# Nanobody mutations against an NlpC/P60 family protein from Bradyrhizobium

Target sequence: MKSISSDMIPEHFWGIRYDQNHDPNTPTLPSISESPNCQNFAYSLLKHVGCEVSPFRSSNLWQDSNETHVVTDELRALDLLLFNRTKNPWGAHVALYLGDDRAIHLSKKQSEPVIWPLAQFRELAEYRIFIGAKRLRSIAVSP

Starting nanobody (numbered sequentially, not by an antibody scheme): QVQLQESGGGLVQPGGSLRLSCAASGTTIKNHVMGWYRQAPGKERELVASIISEELPLYAESVEGRFTISRDNVKNTLYLQMNSLKPEDTAMYYCRDFDDDSWGQGTQVTVSS

Predicted structure:
């Protein structure tokens, strides 16, 4: 299965820190280096590889059917993963799948970007429920 | 100064093949995210393919299975192999380096009988 290694992530992404005060209801994706949140971090990585997506809040990302679709088959690199304490997509945490059962994410608790195996997300109450994955319609990793 | 120079475009019949080249100078593309865009008259420029690594190409749905992106690190050149060409593939094709945010000047591909 094709995967993204950590050395393929541009160095400036690793220096980004979580800042909840920057993420009100902004219709455009803010600069990742200024005040990112979990979904804005994932969207900025997608943009770096040419995959543009509207700056959805987590529940809007889950409900979208125009730019993305729910993944019903095997996960692929660059799928957007949603985790929450419950199955409710409101306020869900968003991570970017790298392949090989690993995802990169920026969380309030971690404060900095980190790559976790998917199993590690389930160890925390706030990420216990994997709601599902969304894949961009316009471009994708080949199977 | 970074320069990207596309070549290999031309006129081809439907079902034919072309290989586009993008020769880079002033930068080394080995570890860069690179891509091909196209723009048909009256349409917006769209991403056709990008390569994060030799093991991780991305393709637009409209070209998947027909186009192959690759690079030759010795020649510092990005390629787009285009097979089973269709009239809707007619466009100006541009090379882009995402790390340097640079573009080539384009090469025309015309698919018509």
């Amino acid at each position: 299965m094709k995967s993204i290694s950590s050395d393929m992530i541009p160095e400036h992404f690793w220096g980004i820190r979580y800042d909840q005060n920057h993420d009100p209801n902004t219709p455009t994706l803010p600069s990742i280096s200024e005040s990112p949140n979990c979904q804005n971090f994932a969207y900025s990585l997608l943009k770096h590889v040419g995959c543009e997506v509207s700056p959805f809040r987590s529940s809007n990302l889950w409900q979208d059917s125009n730019e993305t679709h729910v993944v019903t088959d095997e996960l692929r690199a660059l799928d957007l993963l949603l985790f929450n304490r419950t199955k409710n997509p409101w306020g869900a945490h968003v991570a970017l799948y790298l392949g090989d059962d690993r995802a990169i994410h920026l969380s309030k608790k971690q404060s900095e970007p980190v790559i976790w195996p998917l199993a590690q997300f389930r160890e925390l109450a706030e990420y216990r429920i994997f709601i599902g994955a969304k894949r961009l319609r316009s471009i994708a990793v080949s199977p | 100064q970074v320069q990207l120079q596309e070549s290999g475009g031309g006129l081809v019949q439907p079902g034919g093949s072309l290989r586009l080249s993008c020769a880079a100078s002033g930068t080394t593309i080995k570890n860069h995210v690179m891509g091909w865009y196209r723009q048909a008259p009256g349409k917006e420029r769209e991403l056709v393919a990008s390569i994060i690594s030799e093991e991780l190409p991305l393709y637009a749905e409209s070209v998947e299975g027909r186009f192959t992106i690759s690079r030759d690190n010795v020649k510092n050149t990005l390629y787009l192999q285009m097979n089973s060409l269709k009239p809707e593939d007619t466009a100006m094709y541009y090379c882009r380096d995402f790390d340097d945010d640079s573009w080539g000047q384009g090469t025309q591909v015309t698919v018509s009988s």

All structures and binding changes below were predicted by computer, not measured.

## Step 1: Ile52Leu and Leu58Val

When Ile52Leu and Leu58Val were modeled together, the complex was destabilized relative to the starting design, which remained the template (the best design so far). In CDR2, Ile52 had packed against target Met8 and Val49, and Leu58 against target Val49, Leu78, Ile139 and Val141. Both mutations kept hydrophobic character while changing shape. No reliable pose emerged, and neither could be blamed individually.

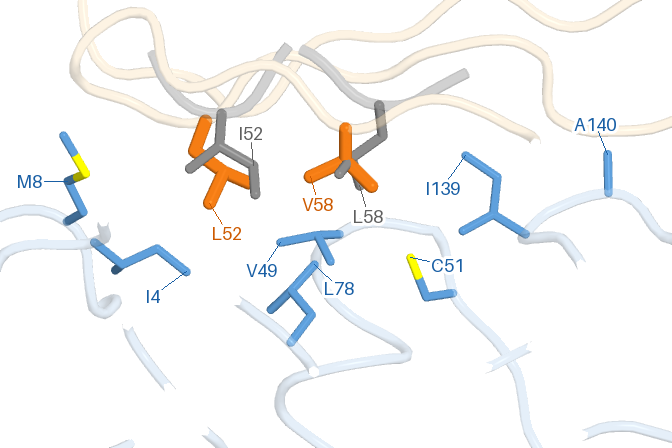
Ile52Leu and Leu58Val near target Met8, Val49, Leu78 and Ile139, with old side chains gray, new ones orange and target residues blue. Dashes in these pictures mark polar contacts in a single prediction; a bond that most other predictions lack is treated as absent in the text.

## Step 2: Phe98Tyr

Phe98Tyr was expected to weaken the complex. Phe98, in CDR3, had rested on target Val49 and Gly50. The added hydroxyl may have lacked room or a partner, but the mutant's placement was too uncertain to tell.

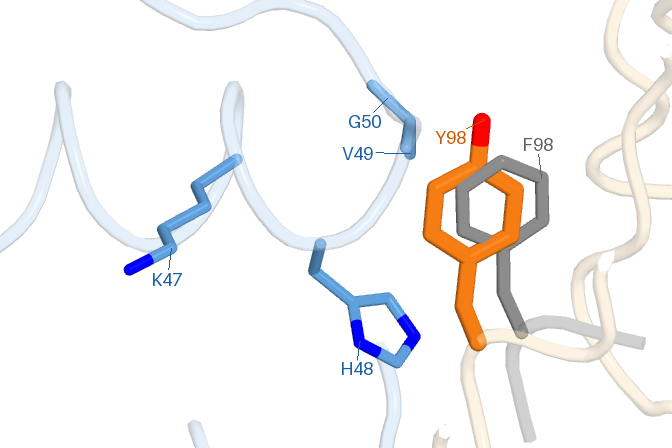
Phe98Tyr beside target His48, Val49 and Gly50.

## Step 3: Asn31Gly and Asp100Leu

The Asn31Gly and Asp100Leu mutant showed diminished predicted binding. Neither Asn31 in CDR1 nor Asp100 in CDR3 had touched the target consistently, so contacts did not explain the result, and the mutant could not be placed with confidence.

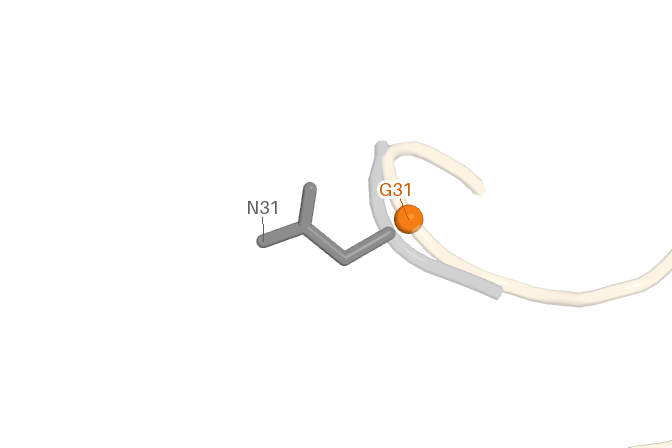
Asn31Gly, with no target residue close enough to draw.

## Step 4: Ser50Asn

Computed against the template, Ser50Asn was negative for binding. Ser50, in CDR2, had hydrogen-bonded to the backbone of target Val49. Asparagine can form such bonds too, but its longer reach may have suited this one poorly. The model settled on no clear pose.

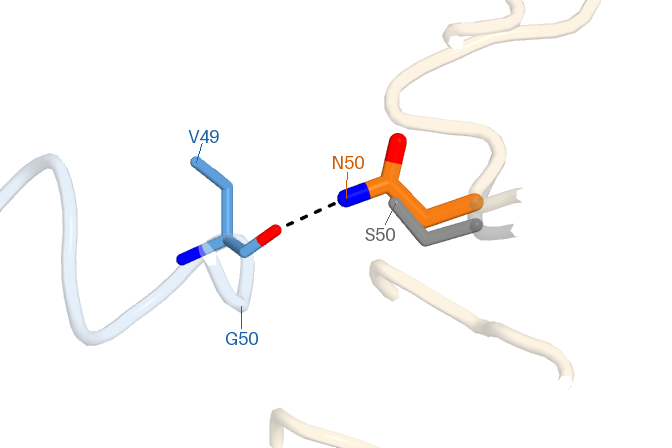
Ser50Asn beside target Val49 and Gly50.

## Step 5: Val33Arg

With Val33Arg, predicted binding came out weaker than for the template. Val33, in CDR1, had packed against Val49 on a target helix. A long, charged side chain was probably a poor match for that nonpolar contact, though no trustworthy pose was available to confirm it.

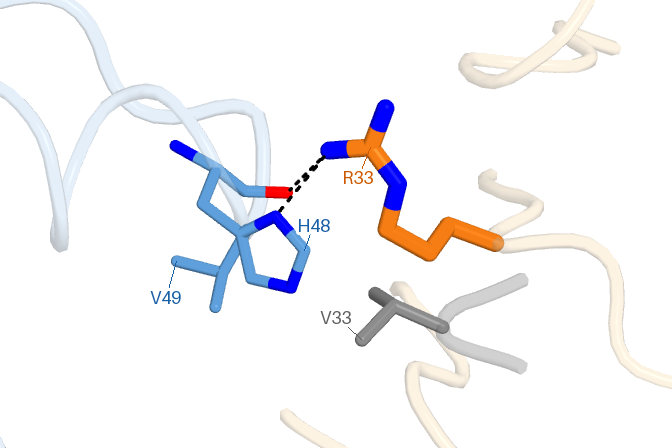
Val33Arg beside target His48 and Val49.

## Step 6: Ser53Thr

When Ser53Thr was modeled, the complex was destabilized. Ser53, in CDR2, had lain against target Met8. Threonine adds a branch next to the backbone, which may have been awkward here, but the binding orientation was left unresolved.

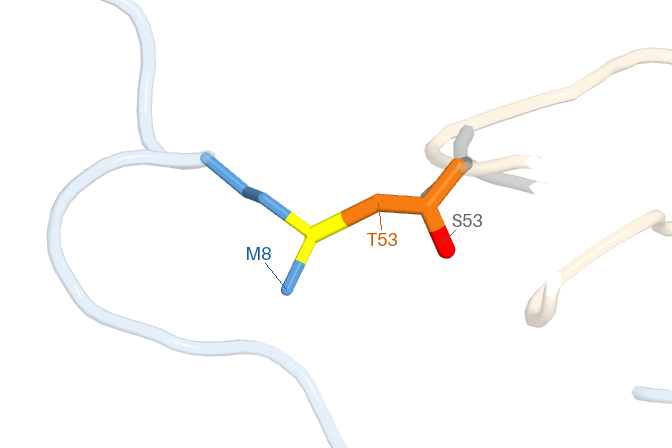
Ser53Thr beside target Met8.

## Step 7: Ile52Met and Tyr59Asn

Ile52Met with Tyr59Asn was expected to weaken the complex. Ile52 had packed on target Met8 and Val49, while Tyr59, also in CDR2, had made a backbone-to-backbone hydrogen bond with target Ala140. That bond needed no particular side chain, which cast some suspicion on the flexible methionine. Still, the mutant gave no dependable pose, and the two effects could not be separated.

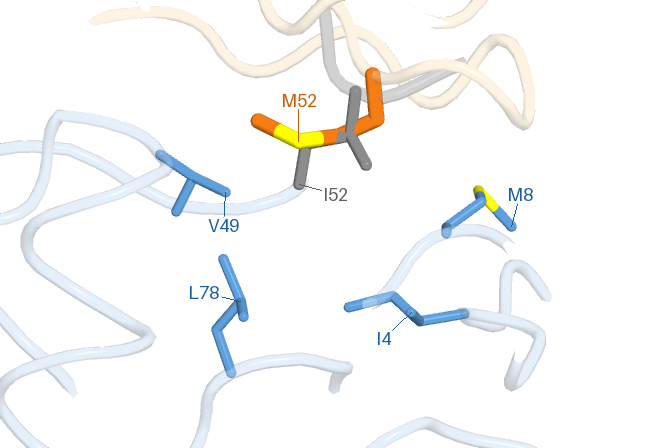
Ile52Met, laid onto the earlier design's pose, near target Ile4, Met8, Val49 and Leu78.

## Step 8: Phe98Asn

The Phe98Asn mutant showed greatly enhanced predicted binding and became the template. Where the ring had packed on target Val49 and Gly50, Asn98 hydrogen-bonded to the backbone of target His48. A compact amide apparently suited this stretch of backbone better than an aromatic ring.

Other contacts shifted too. Binder Val33 reached target His48, and framework residues Glu61 and Glu64 settled against target Ser138 and Ala140, respectively, while binder Leu56 left target Val141.

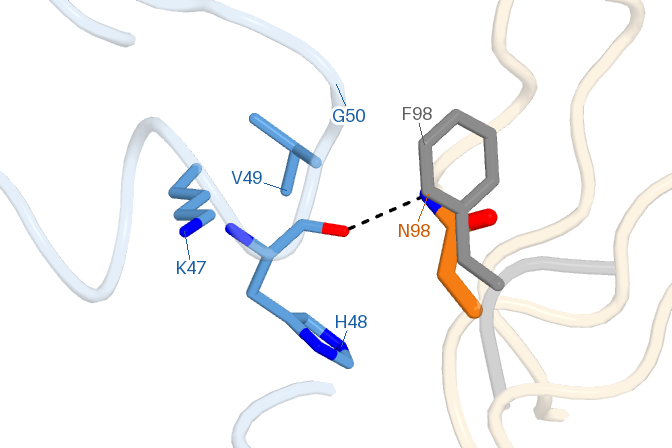
Phe98Asn beside target Lys47, His48, Val49 and Gly50.

## Step 9: Val33Ala

Computed against the new template, Val33Ala was strongly negative for binding. Val33 had packed on target His48 and Val49, whereas alanine reached only His48. Together with the arginine result, this suggested that the position needed enough nonpolar bulk to cover Val49.

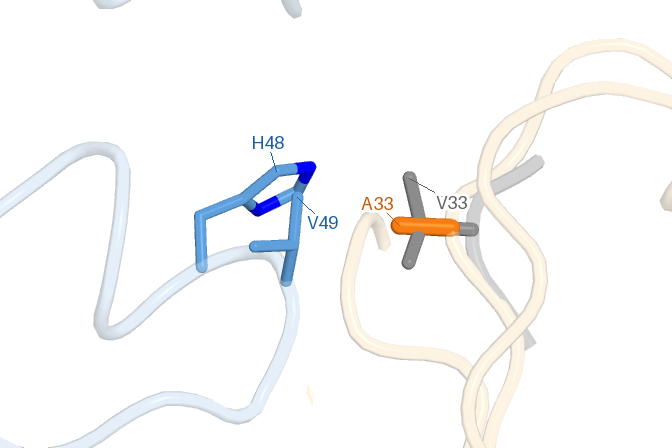
Val33Ala beside target His48 and Val49.

## Step 10: Ile52Met and Asn98Leu

With Ile52Met and Asn98Leu, predicted binding came out much weaker, and no convincing pose was found. Ile52 had packed against target Ile4, Met8 and Val49, and Asn98 had bonded to the backbone of target His48. Leucine is close to asparagine in size, but its side chain cannot hydrogen-bond. That was one plausible cause, and altered packing at position 52 was another.

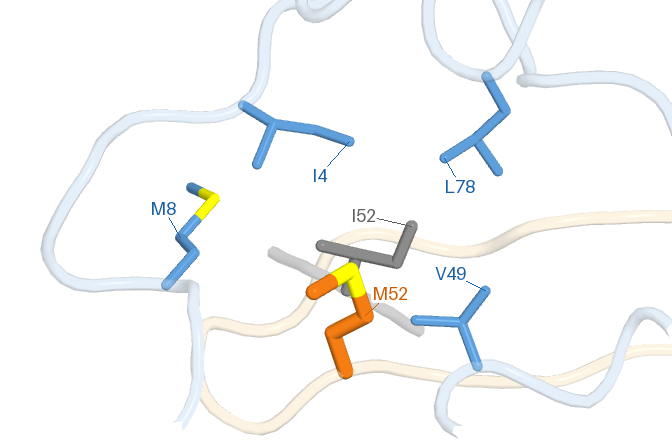
Ile52Met near target Ile4, Met8, Val49 and Leu78.

## Step 11: Ser53Glu and Glu55Asp

When Ser53Glu and Glu55Asp were modeled, the complex was stabilized, and both were carried into the template. Ser53 had only grazed target Met8. Glu53 packed on target Ile4 and Met8 and hydrogen-bonded to target Ser5, including its backbone. Nearby in CDR2, Glu55 had just brushed target Lys2, whereas Asp55 bonded to it through the binder's backbone.

Glutamate's length probably let it lie along nonpolar residues while its carboxylate reached the target's N-terminal loop. Neither mutation was tried alone, so the credit belonged to the pair.

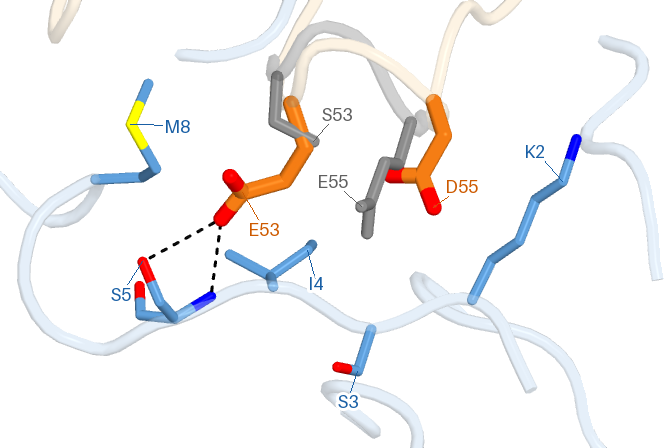
Ser53Glu and Glu55Asp near target Lys2, Ile4, Ser5 and Met8.

## Step 12: Leu58Tyr

Leu58Tyr was expected to weaken the complex severely. Leu58 had been packing against target Val49 and Ile139. A rigid ring with a polar tip was probably too large for that hydrophobic site, although the mutant's position on the target remained uncertain.

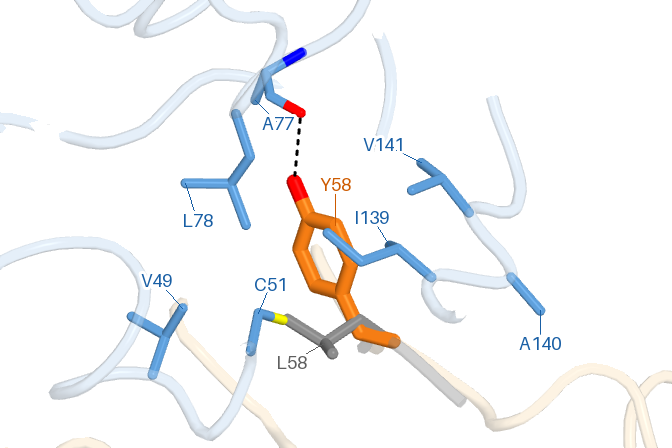
Leu58Tyr near target Val49, Leu78, Ile139 and Val141.

## Step 13: Asp55Tyr and Tyr59Leu

The Asp55Tyr and Tyr59Leu mutant showed diminished predicted binding. Tyr55 kept the backbone hydrogen bond to target Lys2, and Leu59 kept the one to target Ala140, so the contacts did not account for the decline. Losing a negative charge near the lysine was one possibility, but neither mutation was isolated.

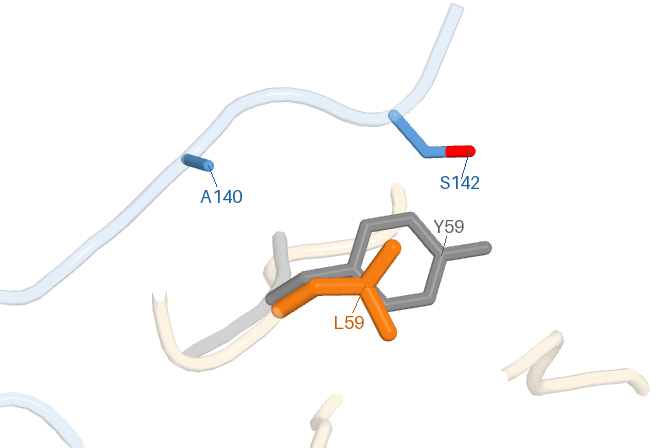
Tyr59Leu beside target Ala140 and Ser142.

## Step 14: Tyr59His

Computed against the template, Tyr59His was essentially flat for binding, and Tyr59 stayed. Histidine made the same backbone-to-backbone bond with target Ala140, consistent with a contact that did not depend on tyrosine's side chain.

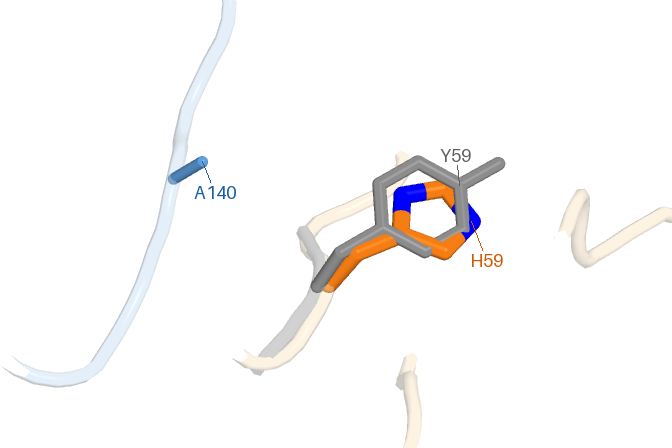
Tyr59His beside target Ala140.

## Step 15: Leu56Glu

With Leu56Glu, predicted binding came out much weaker than for the template. Leu56, in CDR2, had packed against target Lys2, Ile4 and Ala77, while glutamate made only glancing contact with target Met1.

The binder's Ile52 also lost target Ile4, its Asp55 lost the bond to target Lys2, and its Leu58 lost target Val49. New packing by binder Ile52, Glu53 and Glu61 on target Met1, Ser5 and Ile139, respectively, did not compensate. Leucine thus seemed to be a hydrophobic anchor that also steadied its neighbors.

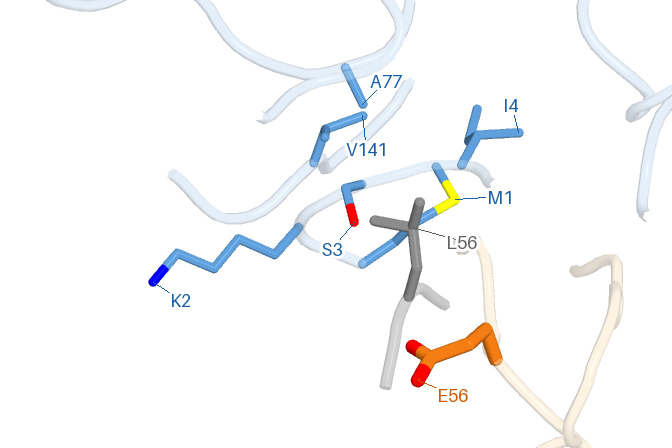
Leu56Glu near target Met1, Lys2, Ile4 and Ala77.

## Step 16: Asn98Phe

When the reversion Asn98Phe was modeled, the complex was destabilized. The ring packed on target His48, Val49 and Gly50 but gave up the hydrogen bond to the His48 backbone. Binder Leu47 and Leu56 picked up target Ile139 and Val141, respectively, while binder Asp55 lost its bond to target Lys2 and binder Glu64 left target Ala140. As in step 8, polar bonding appeared more useful here than aromatic packing.

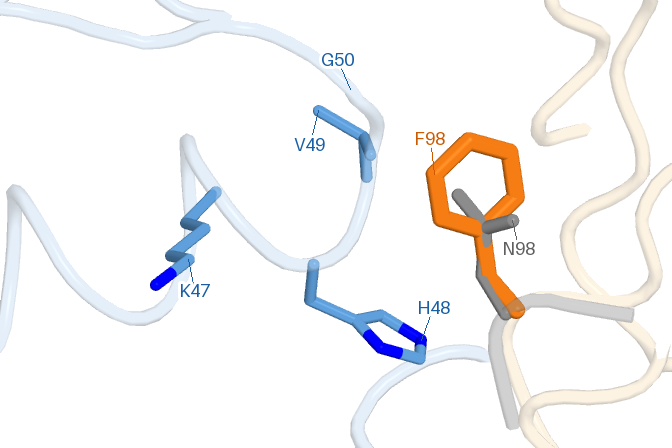
Asn98Phe beside target Lys47, His48, Val49 and Gly50.

## Step 17: Leu58Val

Leu58Val was expected to strengthen the complex, and it joined the template. Leu58 had touched target Val49 and Ile139. Valine gave up Val49 but packed on target Ile139, Val141 and the strand residue Leu78, perhaps because a shorter side chain let these surfaces sit closer.

The same mutation had been part of the unfavorable pair in step 1. Either Ile52Leu or the earlier template could have made the difference, so that result had not ruled out valine.

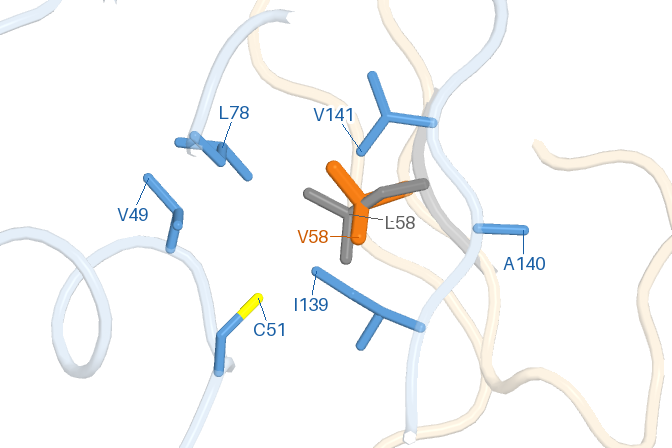
Leu58Val near target Val49, Leu78, Ile139 and Val141.

## The final design

The best design carried Ser53Glu, Glu55Asp, Leu58Val and Phe98Asn. Its interface was modeled with confidence, and its predicted binding was far better than at the start.

Final sequence: QVQLQESGGGLVQPGGSLRLSCAASGTTIKNHVMGWYRQAPGKERELVASIIEEDLPVYAESVEGRFTISRDNVKNTLYLQMNSLKPEDTAMYYCRDNDDDSWGQGTQVTVSS

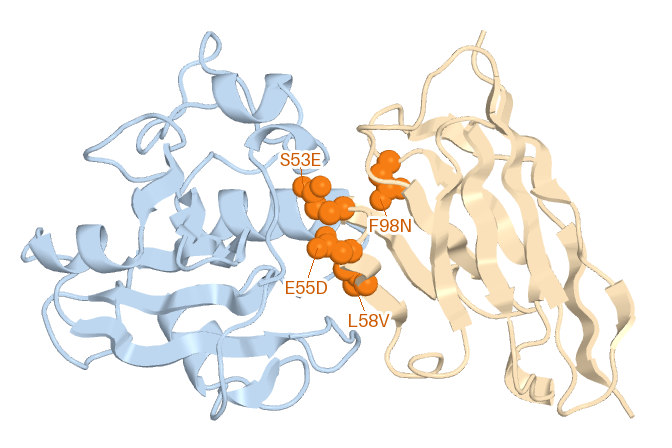
The whole final complex, with the target pale blue, the binder pale orange and side chains that differ from the start as orange spheres.

## What this target wants from a binder

The predictions favored an interface built largely on CDR2, with aliphatic side chains at its center. Binder Val33 covered target Val49, and Ile52 covered target Ile4, Met8, Val49 and Leu78. Binder Leu56 lay against the target's N-terminal loop and Ala77, and Val58 against target Leu78, Ile139 and Val141.

Around that center, they favored polar groups of suitable length: a short Ser50 for the backbone of target Val49, a compact Asn98 for the backbone of target His48, and a longer Glu53, introduced with Asp55, for target Ser5. Binder Asp99 also bonded to target His48 in the final model. The binder's backbone at positions 55, 59 and 61 bonded to target Lys2, Ala140 and Ser138, respectively, and position 59 accepted histidine as well as tyrosine.

The predictions argued against alanine or arginine at binder position 33, asparagine at 50, threonine at 53, glutamate at 56, and aromatic rings at 58 or 98. Replacing Ile52 also fared poorly, though it was only ever tried alongside another mutation.